# Side-chain swaps in a minibinder for a HIT domain-containing protein

A binder at this site must cover a small nonpolar patch on a helical surface while accommodating the charged and amide side chains around it, which are costly to strip of water. The target is a HIT domain-containing protein from Gammaproteobacteria, and the binder has 86 residues. All structures and outcomes here are computed, and none has been confirmed by experiment.

Target sequence: MTFTLHPRLAADSHWVGELSLCQVRLINDQRFPWLLLIPQRAHMTELHQLDSDDYIQLFTEIRQLAAPFQQLTQADKLNIATLGNMVPQLHLHLVARHPQDAAWPGPVWGHGQAEPYSDEDLTAQINLIRRQLPGLS

Starting binder: RAPLEAVEEIRQNPRLRELLRERGALAAYLPRRDGNVEILVFDNDDDADPGDDDNVVEVTVPASELTEDAVLSAVRELERRRARRR

Each mutant is made from the best design so far and compared with it. Swaps are always in the binder.

## 1. F42->L

The swap F42->L is predicted to be severely damaging. In the starting design, this phenylalanine on the second strand rests against target N127 and R131; with leucine, no reliable complex emerges. A broad aromatic face probably covers these long polar side chains in a way that leucine cannot.

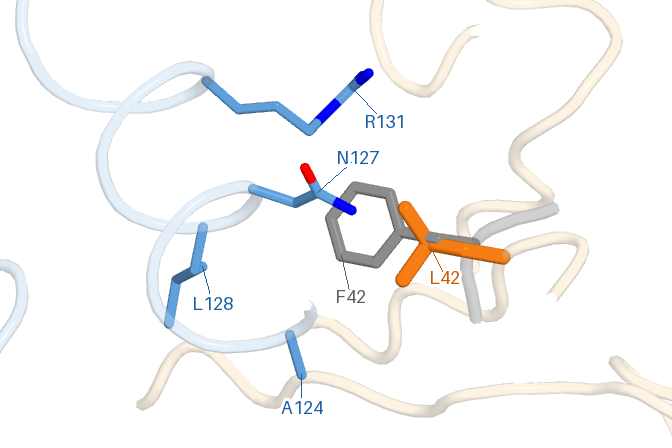
F42->L near target A124, N127, L128 and R131, with the old side chain gray, the new one orange and target residues blue. Each close-up shows one of several predicted models, with close polar atoms joined by dashes; the discussion ignores those that don't recur across predictions.

## 2. R21->Y, A27->V, P50->D, V56->A

Together, R21->Y, A27->V, P50->D and V56->A score below the starting design. Tyrosine gives up the salt bridge to target E120, while binder position 27 still only grazes target A124. Loop position 50 loses its packing against target N127 and its backbone hydrogen bond to R131, which the shortened binder residue 56 scarcely reaches. New backbone hydrogen bonds elsewhere apparently do not compensate.

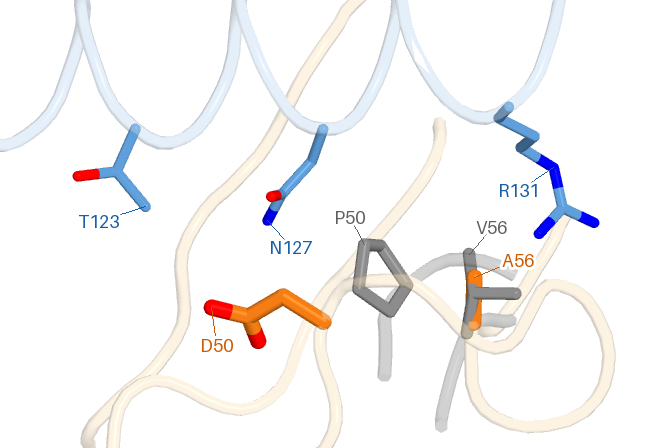
P50->D and V56->A with target T123, N127 and R131.

## 3. L40->H, A74->P

With L40->H and A74->P, the mutant is far more likely to bind, by the model, and both swaps are kept. Histidine on the second strand lies against target L128, as leucine did, and position 74 in the binder's third helix has no lasting target contact either way. Elsewhere, binder L4 now meets target H98, and binder R33 adds packing against target Q74 and a hydrogen bond to the A75 backbone. The benefit may be indirect and cannot be assigned to either swap.

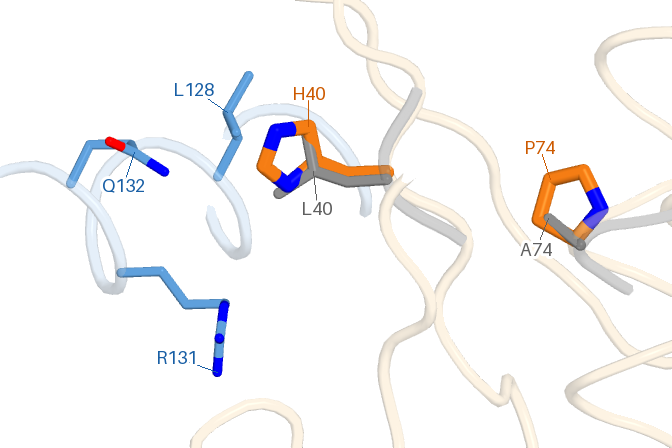
L40->H and A74->P with target L128, R131 and Q132.

## 4. R11->H

R11->H scores far below the best design so far. The arginine reaches from the first helix to hydrogen-bond with target Q30, whereas the mutant cannot be placed with confidence. Histidine, shorter and mostly neutral, plausibly lacks the necessary reach or charge.

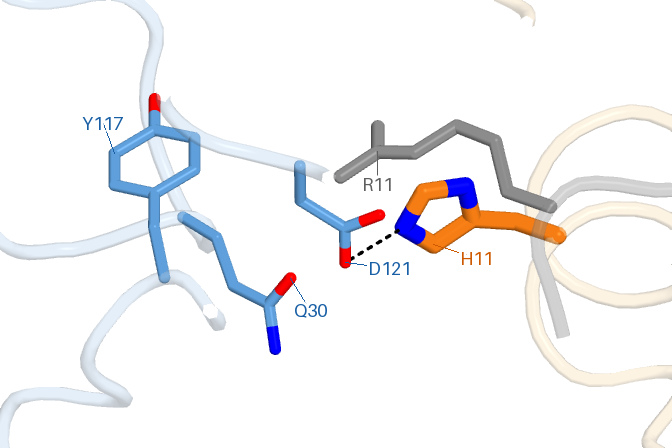
R11->H with target Q30, Y117 and D121.

## 5. L4->S, R21->Y, A27->I, A28->L

The combination of L4->S, R21->Y, A27->I and A28->L is predicted to be highly damaging. Serine loses contact with target H98, and tyrosine with target E120. Binder positions 27 and 28 keep similar contacts, but the binder shifts, separating its R17 from target S118 and D121 and its L30 from target L72. No single swap can be blamed.

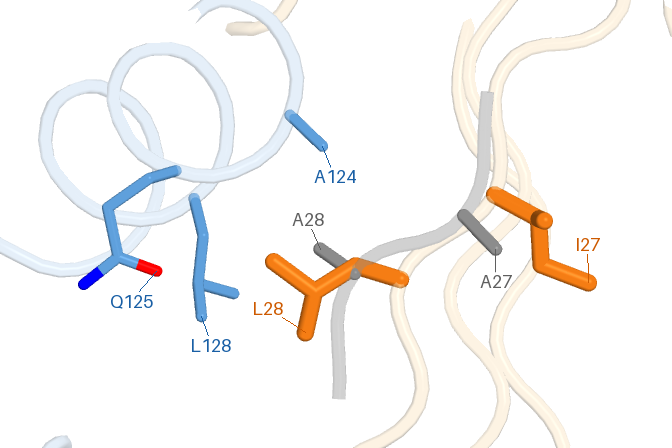
A28->L and A27->I with target A124, Q125 and L128.

## 6. A28->V, R33->S, P50->D, D52->E

A mutant carrying A28->V, R33->S, P50->D and D52->E is much less likely to bind, by the model. Its placement is uncertain, so its contacts cannot be read. Loop residues R33 and P50 of the binder previously held target Q74 and A75, and N127 and R131, respectively; disturbing both loops may be too costly.

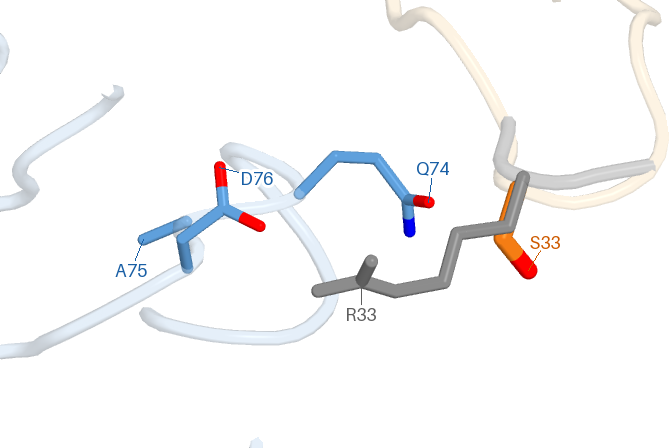
R33->S, overlaid on the earlier design's pose, with target Q74, A75 and D76.

## 7. R11->S, A28->V, Y29->F, E58->T

R11->S, A28->V, Y29->F and E58->T jointly score far below the best design so far. No dependable arrangement is found. Serine is probably too short to keep the hydrogen bond to target Q30, and neutral threonine cannot form the salt bridge to target R131, though the first-strand swaps may also contribute.

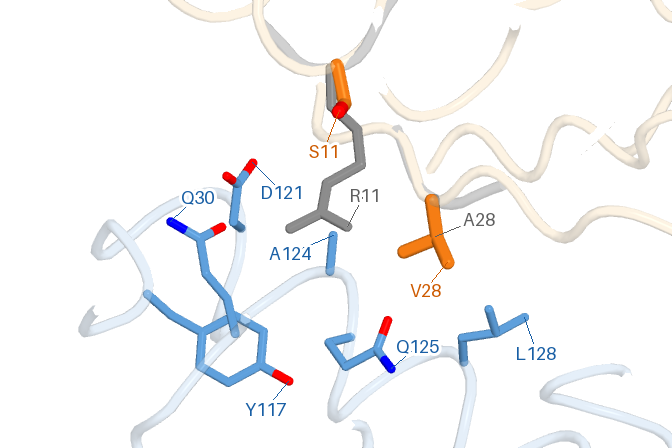
A28->V and R11->S, overlaid on the earlier design's pose, with target Q30, D121, A124 and L128.

## 8. L4->R

L4->R is predicted to be advantageous and is carried forward. This first-helix residue still lies against target H98 but now also hydrogen-bonds to the backbone of target T73 and Q74. Binder R33 gains a salt bridge to target D76 and a hydrogen bond to the Q74 backbone. Arginine seems to suit the site because its hydrocarbon stem stands in for leucine while its tip can reach backbone carbonyls.

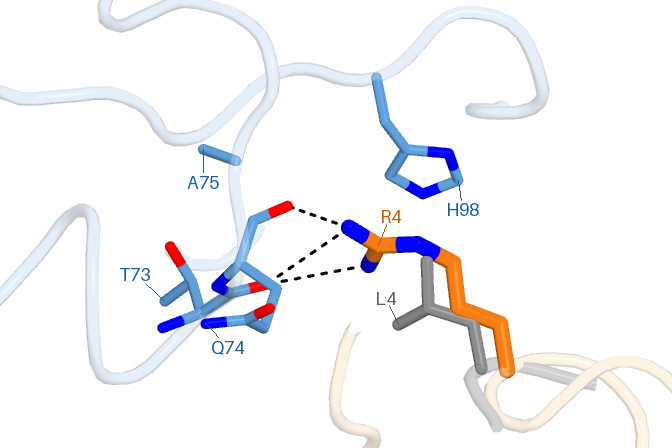
L4->R with target T73, Q74, A75 and H98.

## 9. A28->V, P50->D

Pairing A28->V with P50->D is predicted to be very damaging. The alanine sat against target A124 and L128, and the proline against target N127; the mutant has no trustworthy placement. Losing proline's rigid ring may loosen the loop whose backbone binds target R131, but valine's effect cannot be separated out.

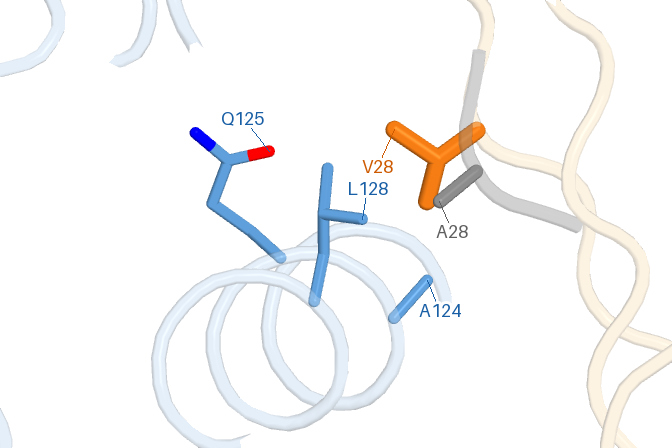
A28->V with target A124, Q125 and L128.

## 10. R17->H, L26->A, L30->Y, G51->S

By the model, R17->H, L26->A, L30->Y and G51->S make binding far less likely. Histidine in the second helix loses the hydrogen bond to target S118 and the salt bridge to D121. Alanine trades target T123 for A124, and serine changes little. Tyrosine leaves target L128 and bonds to the Q71 backbone, while binder R33 loses much of its polar network, so the new bond comes amid wider losses.

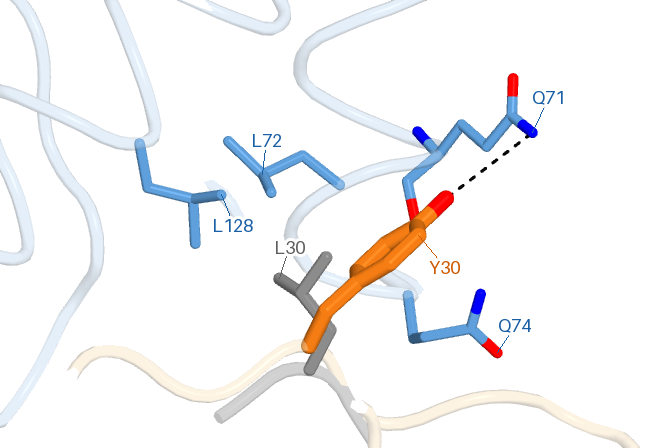
L30->Y with target Q71, L72, Q74 and L128.

## 11. R11->E, R33->K

The mutant with R11->E and R33->K scores below the best design so far. Glutamate loses the links to target Q30 and D121, and the latter may repel it. Lysine preserves the salt bridge to target D76 but not the hydrogen bonds to the backbone of Q74 and A75, suggesting that charge alone does not replace arginine's forked tip.

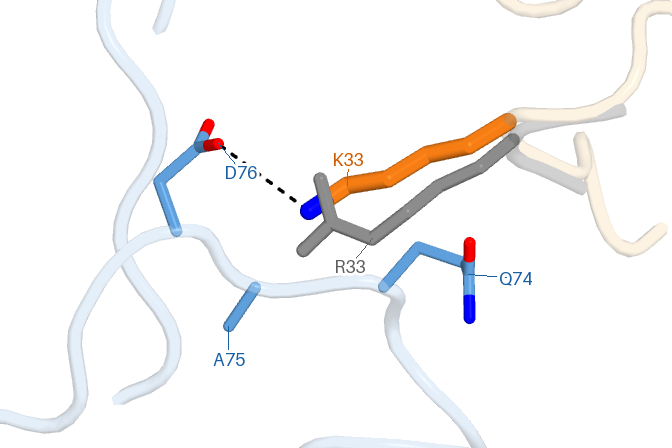
R33->K with target Q74, A75 and D76.

## 12. R4->L, N44->D

R4->L with N44->D is predicted to be damaging. Leucine touches target H98 and Q100 but cannot hydrogen-bond to the T73 and Q74 backbone, and binder R11 and R33 lose their salt bridges. Binder position 44 makes no stable target contact, so the reversal of mutant 8 is the likelier cause.

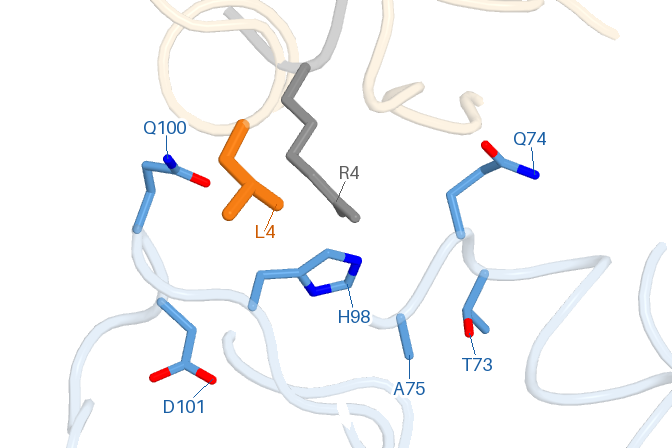
R4->L with target T73, Q74, H98 and Q100.

## 13. R17->Q, R32->M, R33->E, E58->H

With R17->Q, R32->M, R33->E and E58->H, the design scores far below the best so far. Methionine, like the arginine before it, only brushes target Q71 and Q74. The other swaps remove salt bridges to target D121, D76 and R131, respectively, which suggests that matching charges across this surface matters.

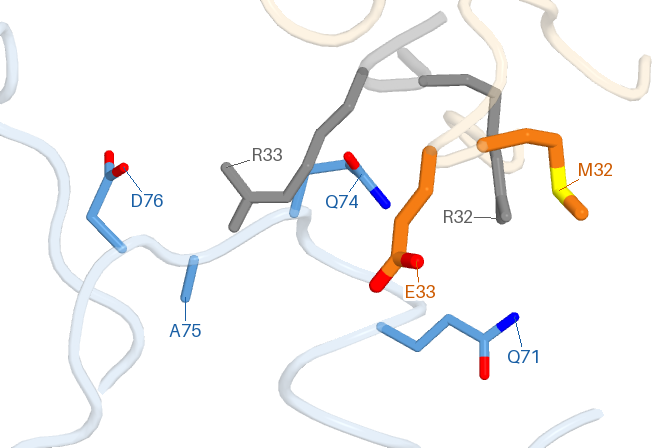
R33->E and R32->M with target Q71, Q74, A75 and D76.

## 14. L26->V, A48->D, G51->D, L72->M

L26->V, A48->D, G51->D and L72->M leave the design less likely to bind, by the model. Valine adds contact with target A124, and binder D51 pairs with target R130, while binder positions 48 and 72 stay off the interface. However, binder L30 leaves target L128, and binder P50 and R33 lose hydrogen bonding to target R131 and the Q74 backbone, respectively. These losses may outweigh the new salt bridge.

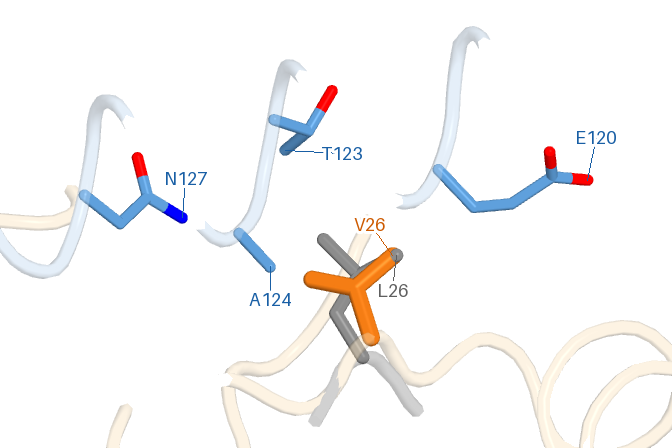
L26->V with target E120, T123, A124 and N127.

## 15. L26->V, A28->I, G51->T, L72->M

L26->V, A28->I, G51->T and L72->M together score above the best design so far, and all are retained. On the first strand, valine again adds target A124, and isoleucine reaches target Q125 as well as A124 and L128. Threonine only skims target R130 and R131, and binder F42 gains contact with target L128. Mutant 14 shares the valine and methionine, so the difference lies at binder positions 28, 48 and 51, plausibly in fuller packing or the absence of added loop aspartates.

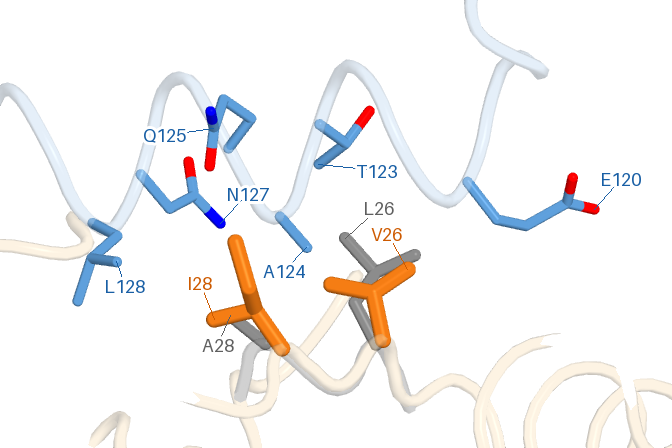
L26->V and A28->I with target E120, T123, A124, Q125 and L128.

## 16. P31->H, R32->Y, R33->N, P50->Y

The set P31->H, R32->Y, R33->N and P50->Y is predicted to be strongly damaging. No credible complex results. The arginines had bonded to the target backbone at Q71, Q74 and A75, and replacing both prolines may also alter the binder's local shape.

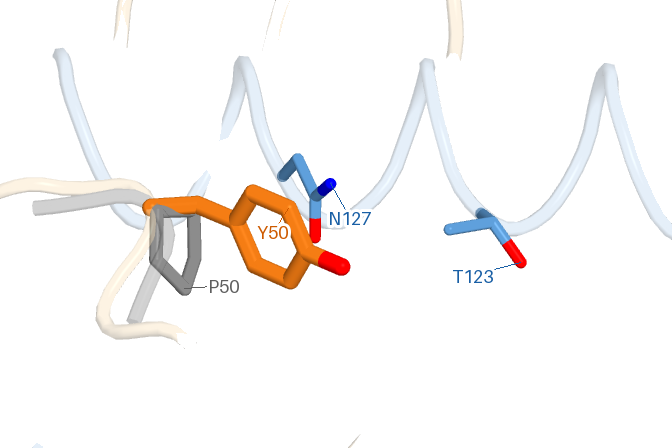
P50->Y, overlaid on the earlier design's pose, with target T123 and N127.

## 17. V26->I

V26->I scores far below the best design so far. Isoleucine keeps valine's packing against target T123 and A124 but loses E120. That small change does not explain so large an effect, and size alone cannot either, since leucine was accommodated here.

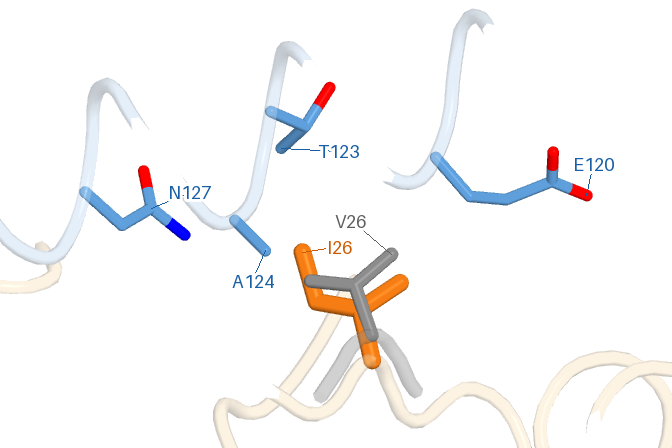
V26->I with target E120, T123, A124 and N127.

## The resulting design and the target's preferences

Mutant 15 is the best overall and scores far above the start, with a confidently predicted interface. It carries L4->R, L26->V, A28->I, L40->H, G51->T, L72->M and A74->P.

Final binder: RAPREAVEEIRQNPRLRELLRERGAVAIYLPRRDGNVEIHVFDNDDDADPTDDDNVVEVTVPASELTEDAVMSPVRELERRRARRR

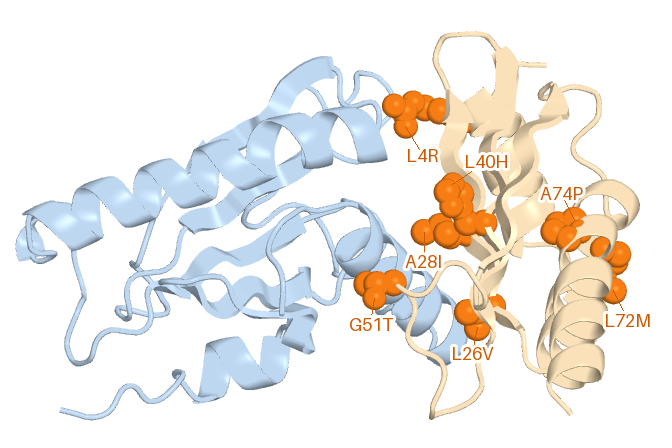
The final complex, with the target pale blue, the binder pale orange and side chains that differ from the start as orange spheres.

The predictions favor a largely nonpolar sheet against the target helix around A124 and L128, formed by binder V26, I28, L30, H40 and F42. Single swaps support phenylalanine over leucine at 42 and valine over isoleucine at 26; I28 and H40 are supported only in combination with other swaps.

Around this core, they favor long, charged side chains. Binder R4, R32 and R33 hydrogen-bond to the target backbone from Q71 to A75, with R33 also pairing with target D76. Binder R11, R17 and R21 meet the acidic target E120 and D121, while binder P50, D53, V56 and E58 surround target R131 with packing and negative charge.

The predictions argue against shortening the interface arginines or reversing their charge, and against replacing binder P50, although most of that evidence comes from combined swaps. They also disfavor gaining a new polar contact at the expense of established packing and backbone hydrogen bonds.